# Changing a minibinder against dihydrofolate reductase, step by step

The target is dihydrofolate reductase from Verrucomicrobiota.

Target sequence: MITIVAMTPSRVIGYRNAIPWRLPEDLRWFKQTTLGHPVLMGRKTFESLGKPLRGRANLVVSRTFSFDGVEMIPSLARFEPGRYEREVFVIGGAEIYRALLARCRQLLVTHIKAEYPGDAFFPAYEHLFRPTEEICDAGEFRIVRYERVEKMPQAEKCRK

Starting binder: MVNYQKMSNEELLEAIEDKLRKGEFARAHLLYYLLIERDPSAKEKVKKLLEKYAKLNGEDPKVIVESYKIFEEMVKILN

Predicted structure:
Amino acid sequence: MITIVAMTPSRVIGYRNAIPWRLPEDLRWFKQTTLGHPVLMGRKTFESLGKPLRGRANLVVSRTFSFDGVEMIPSLARFEPGRYEREVFVIGGAEIYRALLARCRQLLVTHIKAEYPGDAFFPAYEHLFRPTEEICDAGEFRIVRYERVEKMPQAEKCRK
Amino acid sequence: MVNYQKMSNEELLEAIEDKLRKGEFARAHLLYYLLIERDPSAKEKVKKLLEKYAKLNGEDPKVIVESYKIFEEMVKILN
């Protein structure tokens, strides 16, 4: 699975179910990147989109939500991304990013250069991933590919 | 559990008002897209509902209506 996300320097990804920035070139990159792939999201993220994303299999995490034209995923624990012909993109929100971070092999991160206030954050990720490519620098933002480090940090507890 | 996709246009409009009254804005937004995809002329009716509930909540009606236009532009780019 690949995570795709836009965030501020403080890792803000949203405020009150909205995105406080307007960056149409980042949205075009998102579309180009995800087109033809399954996209996995939480229910509130889907509701904010208002309809399924065209040309992509829409996978919505919920036990109680149902909507024609999307595939419902009742459990992330039982979700098998290998069942799909193409790589699954994880597209949010904060709860879904947090739950799936350790299961992703890559992150595609749009680093927005300005700060914005927010109440939704991307989890800390630098202990699991390292930057491998700067895809572009577009003035207001830059896009960086991260790859999973092959060895997880050893769990050595710092006892107090 | 309600199947909003089987609702009539009038039922969708009533459901939008119900969600706006209850403050369930993500669901109201989903219902808006279901309605306007079938009947684009309903945009004006929903605009009036948005203005009504913005005023009742002490919010600027122009800001709330503009937020729906911004979402439409975003969804257009993504699709």

Nothing here has been tested at the bench: the structures and all effects on binding are a model's predictions.

Step 1. With Q5Y, predicted affinity falls relative to the starting design. The binder's Gln5, in its N-terminal loop, rests against the target's Phe67 and Asp68 and hydrogen-bonds to the Asp68 backbone. The tyrosine variant cannot be placed reliably on the target, so we can only infer that a slim, flexible amide suits this spot better than a ring.

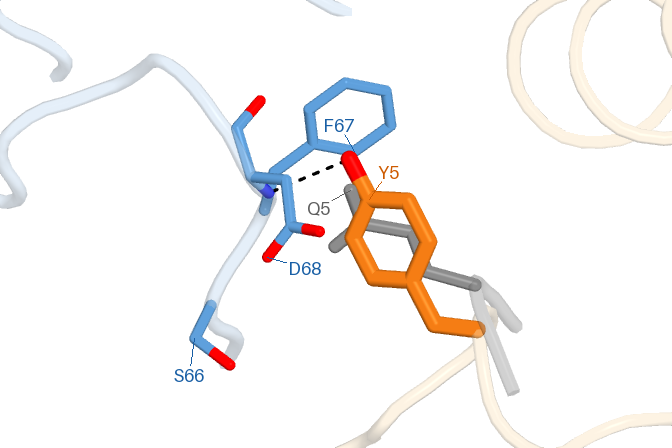
Q5Y beside target Ser66, Phe67 and Asp68, with the old side chain gray, the new one orange and the target's residues blue. The close-ups each come from a single predicted structure, whose polar contacts are dashed; the text follows the consensus of the predictions, so the two can differ.

Step 2. L30K scores below the starting design. Leu30, on binder helix 2, lies against the target's Glu47, Gly50, Phe65 and Phe67, whereas lysine keeps only Gly50. Other contacts go too, including the salt bridge from binder Arg27 to target Glu47. A charged side chain is probably a poor partner for this aromatic patch.

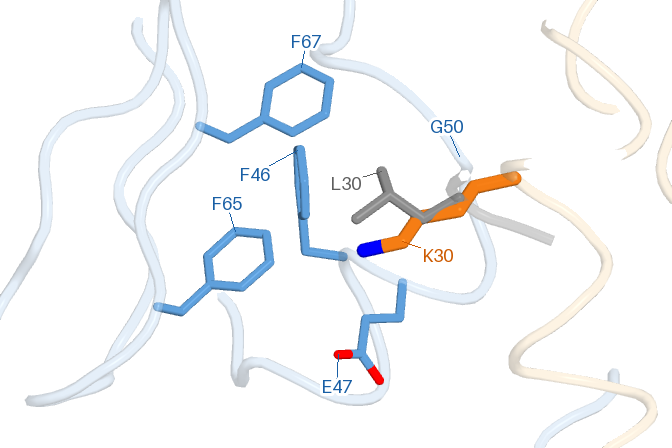
L30K with target Phe46, Glu47, Gly50, Phe65 and Phe67.

Step 3. Q5W makes predicted affinity fall sharply. Again the model finds no dependable binding arrangement, leaving no new contacts to inspect. Tryptophan may be too bulky to sit where glutamine reaches the backbone of target Asp68.

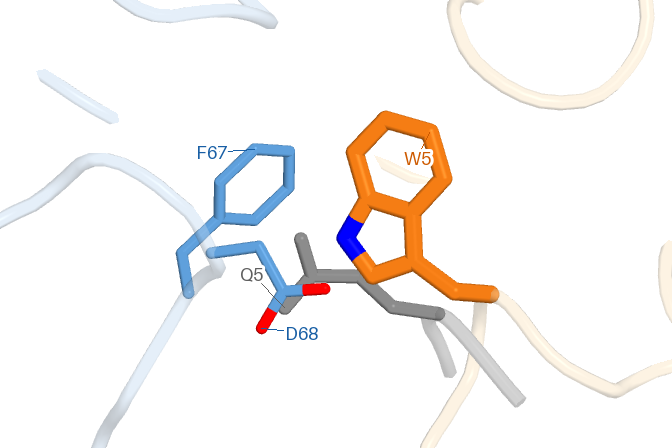
Q5W beside target Phe67 and Asp68.

Step 4. L34Y + I70R scores below the starting design. On binder helix 2, Tyr34 meets target Phe67, as leucine does. On helix 4, Ile70 only grazes target Arg22; its replacement hydrogen-bonds to the backbone of target Pro20 but brings a positive charge close to Arg22. Either that repulsion or the larger side chain at 34 could be responsible, since the changes arrive together.

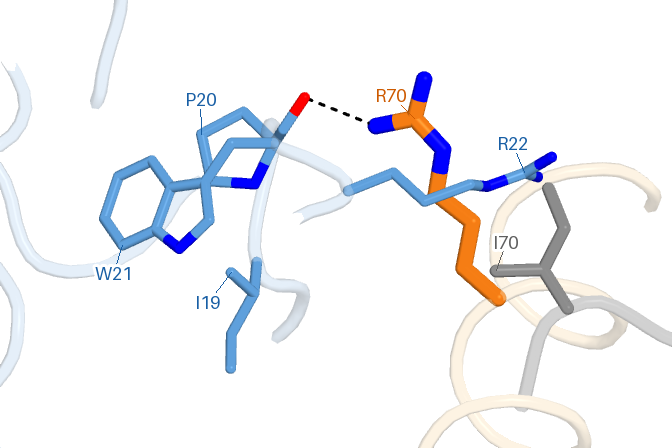
I70R with target Ile19, Pro20, Trp21 and Arg22.

Step 5. E37H leaves predicted affinity about level. Glu37, on binder helix 2, just brushes target Lys51, and histidine makes no lasting contact, suggesting a peripheral position. A salt bridge appears between binder Glu66 and target Arg22 without a net benefit. The starting design remains the running best.

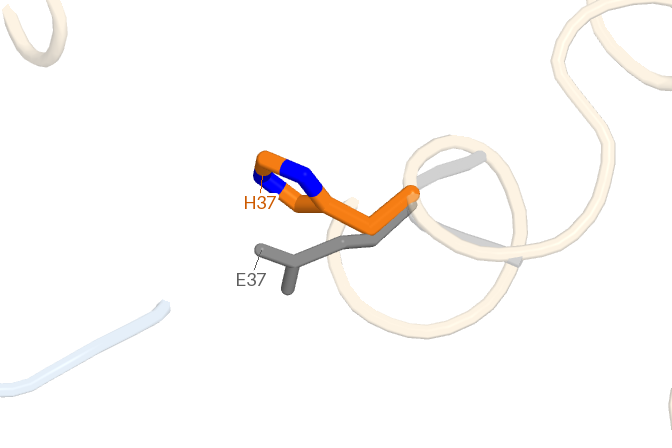
E37H, with the old binder laid onto the new pose and no target residue near enough to draw.

Step 6. R27Y + L78K scores far below the running best. Arg27, on binder helix 2, forms a salt bridge with target Glu47. Leu78, on helix 4, nestles among the target's Leu27, Phe30 and Leu53, and its backbone hydrogen-bonds to target Arg56. The variant has no trustworthy pose. Removing a charge pair and putting a charge into a hydrophobic site are both plausible costs, and this step cannot separate them.

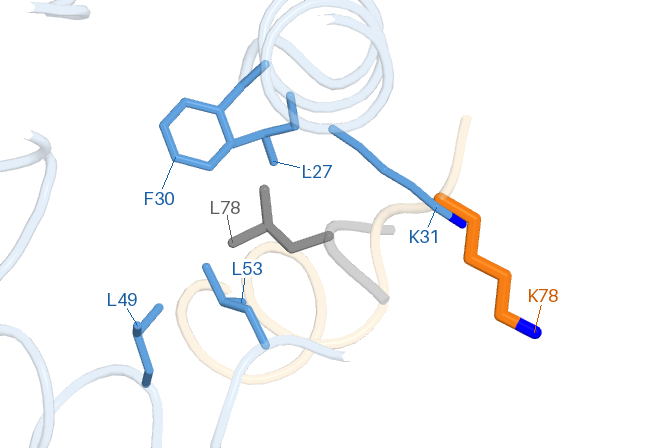
L78K, with the variant laid onto the earlier design's pose, among target Leu27, Phe30, Lys31, Leu49 and Leu53.

Step 7. Predicted affinity falls with R27M. Methionine still touches target Glu47 but cannot form the salt bridge, and it loses arginine's contact with target Phe65. It also removes a positive charge from beside target Arg43, yet arginine's favorable contacts seem to outweigh that repulsion.

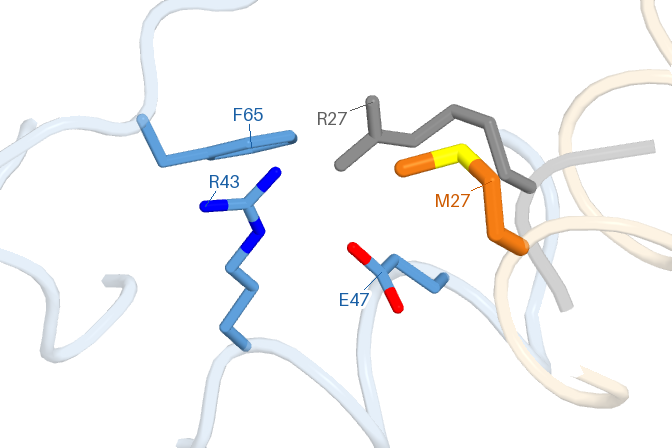
R27M with target Arg43, Glu47 and Phe65.

Step 8. A26R + E66D scores above the starting design and becomes the running best. Ala26, on binder helix 2, hardly reaches target Glu47. Arginine hydrogen-bonds to target Ser48 and lies against target Lys44, despite their like charges. Neither acid at 66, on helix 4, holds a steady target contact. Elsewhere, binder Leu30 gains contact with target Phe46, and binder Met74 with target Ile19. It is tempting to credit the arginine, but neither change is isolated here.

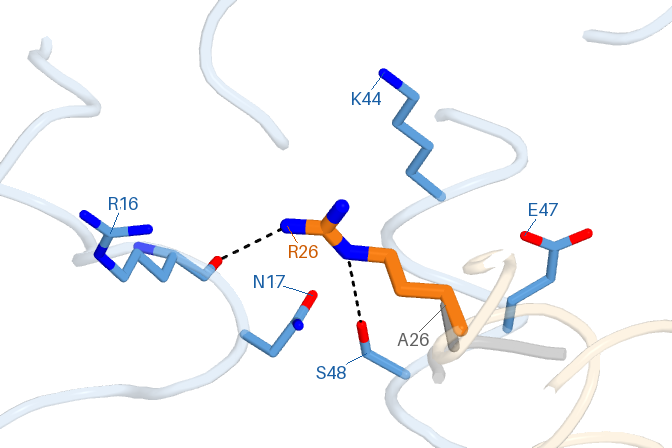
A26R with target Arg16, Asn17, Lys44, Glu47 and Ser48.

Step 9. When Q5W is made on the new running best, predicted affinity falls. This time there are contacts to read: tryptophan leans on the target's Ser66 and Phe67, but lacks glutamine's hydrogen bond to the Asp68 backbone. The ring's packing apparently does not repay the lost polar contact.

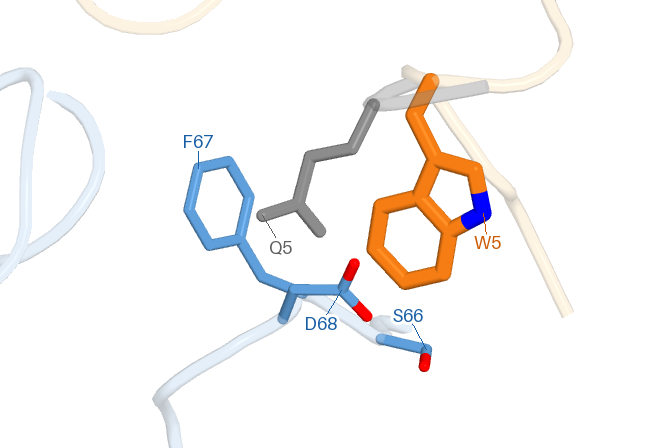
Q5W with target Ser66, Phe67 and Asp68.

Step 10. E59Y scores about the same as the running best and is not kept. Glu59, in a binder loop, only skims target Arg16, and tyrosine finds no steady partner. In this pose the position seems to contribute little.

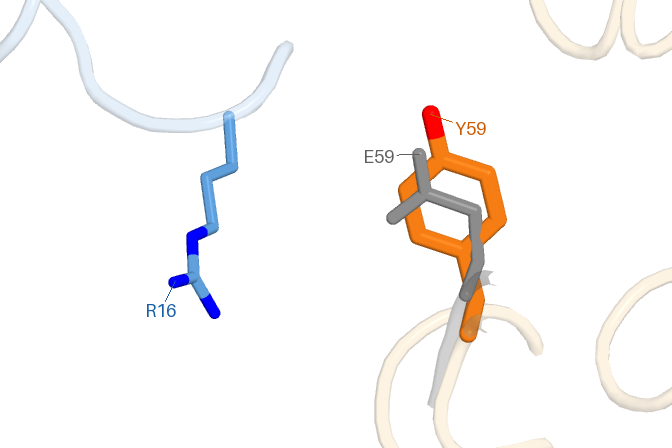
E59Y near target Arg16.

Step 11. With I70K, predicted affinity is essentially unchanged, so the binder keeps Ile70. Lysine makes fuller contact with target Arg22 than isoleucine does and hydrogen-bonds to the backbone of target Ile19. Those gains may be offset by the cost of drawing a charged group out of water and toward another positive residue.

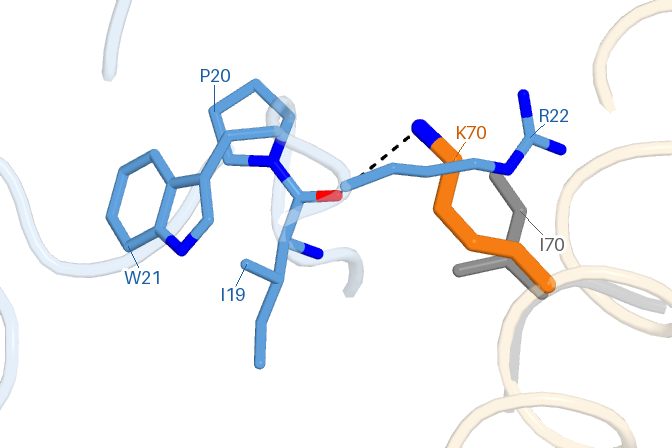
I70K with target Ile19, Pro20, Trp21 and Arg22.

Step 12. L30S + Y33L scores below the running best. Both changes shrink side chains on binder helix 2. Serine retains target Gly50 but gives up Phe46, Glu47, Phe65 and Phe67. Tyr33 rests on the target's Gly50 and Lys51, whereas leucine only brushes the stretch from Ser48 to Gly50. Binder Arg27 also loses packing. Reduced coverage of the target is the likely cause, though each change's share is unknown.

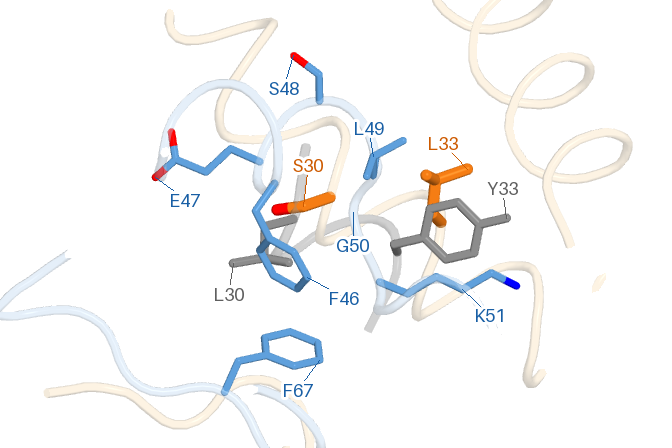
L30S + Y33L with target Phe46 through Lys51, and Phe67.

Step 13. R27W brings a fall in predicted affinity. Tryptophan preserves arginine's packing against the target's Glu47 and Phe65, but the salt bridge is gone, and binder Leu30 loses target Phe46. Together with the methionine result, this suggests that position 27 needs charge as well as bulk.

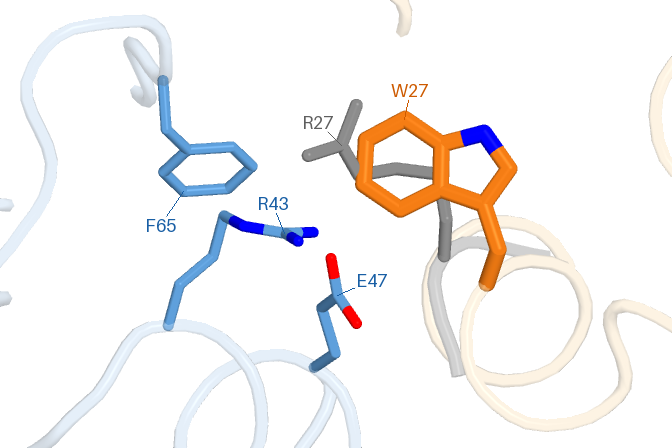
R27W with target Arg43, Glu47 and Phe65.

Step 14. Predicted affinity rises with R26G, which is carried forward. Glycine gives up the hydrogen bond to target Ser48 and the contact with target Lys44, and scarcely touches Glu47. However, the like-charge pairing with Lys44 disappears, and the backbone of binder Arg27 gains a hydrogen bond to target Glu47. Less repulsion or a closer approach could explain the gain. Arginine's contacts from step 8 thus appear dispensable.

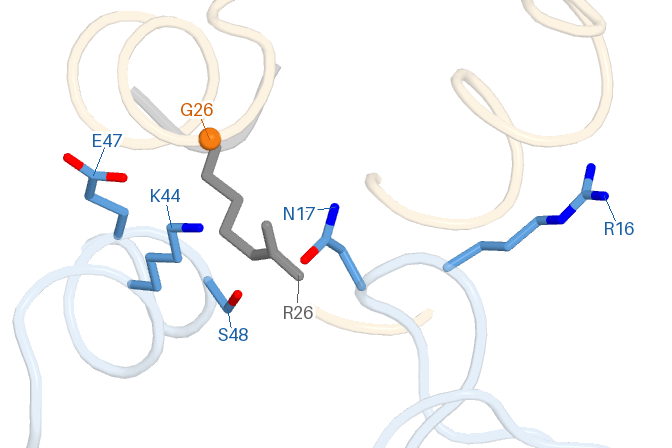
R26G with target Arg16, Asn17, Lys44, Glu47 and Ser48.

Step 15. Q5Y, now in the Gly26 design, scores far below the running best. Tyrosine touches target Asp68 but loses both the hydrogen bond to its backbone and the contact with target Phe67. The binder's Met1 and Leu34 also part from the target's Phe65 and Phe67, respectively. A ring here seems to unsettle neighboring contacts as well as its own.

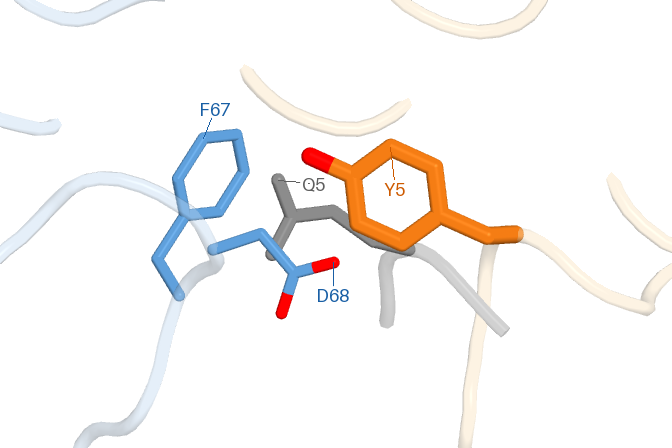
Q5Y beside target Phe67 and Asp68.

Step 16. M74R produces a large rise in predicted affinity and is kept. Met74, on binder helix 4, sits against the target's Ile19 and Leu27. Arginine retains both contacts and adds a hydrogen bond to the backbone of target Trp21. Its hydrocarbon stem probably stands in for methionine while its tip donates to a carbonyl. Elsewhere, binder Val2 gains a backbone hydrogen bond with target Thr64, and binder Tyr4 gains hydrogen bonds to the target's Arg43 and Glu47, while the binder's Arg27 and His29 lose some contacts. Part of the gain may therefore come from a wider resettling of the binder.

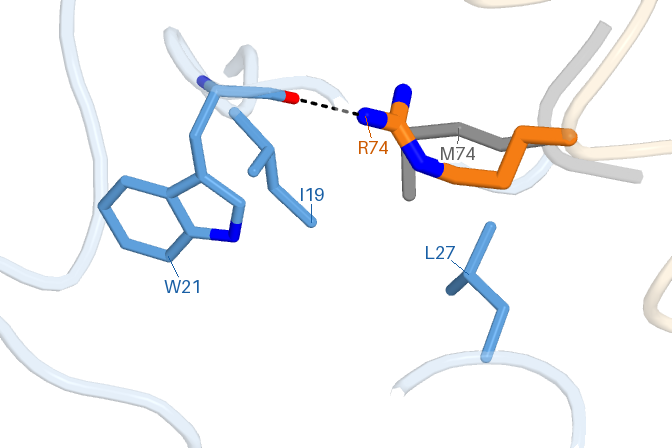
M74R with target Ile19, Trp21 and Leu27.

The best design overall comes from step 16. It carries A26G + E66D + M74R, scores far above the start and has a confidently predicted interface.

Final binder: MVNYQKMSNEELLEAIEDKLRKGEFGRAHLLYYLLIERDPSAKEKVKKLLEKYAKLNGEDPKVIVDSYKIFEERVKILN

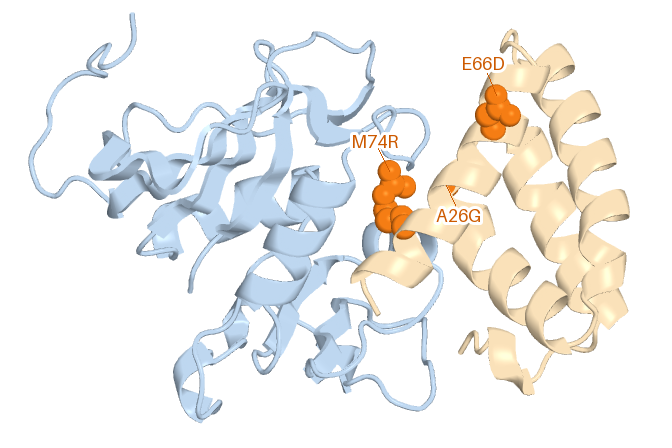
The whole final complex, with the target pale blue, the binder pale orange and the side chains that differ from the start as orange spheres.

The predictions favor a binder that engages this target through its N-terminal loop and helices 2 and 4. In the loop, they prefer glutamine at 5, bonded to the backbone of target Asp68, over tyrosine or tryptophan. On helix 2, they favor glycine over arginine at 26, arginine at 27 to pair with target Glu47, and leucine at 30 against the target's Phe46 and Phe67. On helix 4, they favor arginine at 74, which combines hydrophobic packing with a hydrogen bond to the target's backbone. The binder's Tyr33, Leu34 and Leu78 also provide packing and look worth keeping, although each is changed only as part of a pair.

The predictions argue against aromatic rings at binder position 5, uncharged replacements at 27, and charged or small polar residues at 30. The single changes at 37, 59 and 70 make little difference in the designs where they are tried, but in the final model binder Glu59 forms a salt bridge with target Arg16, so its earlier tolerance may no longer hold.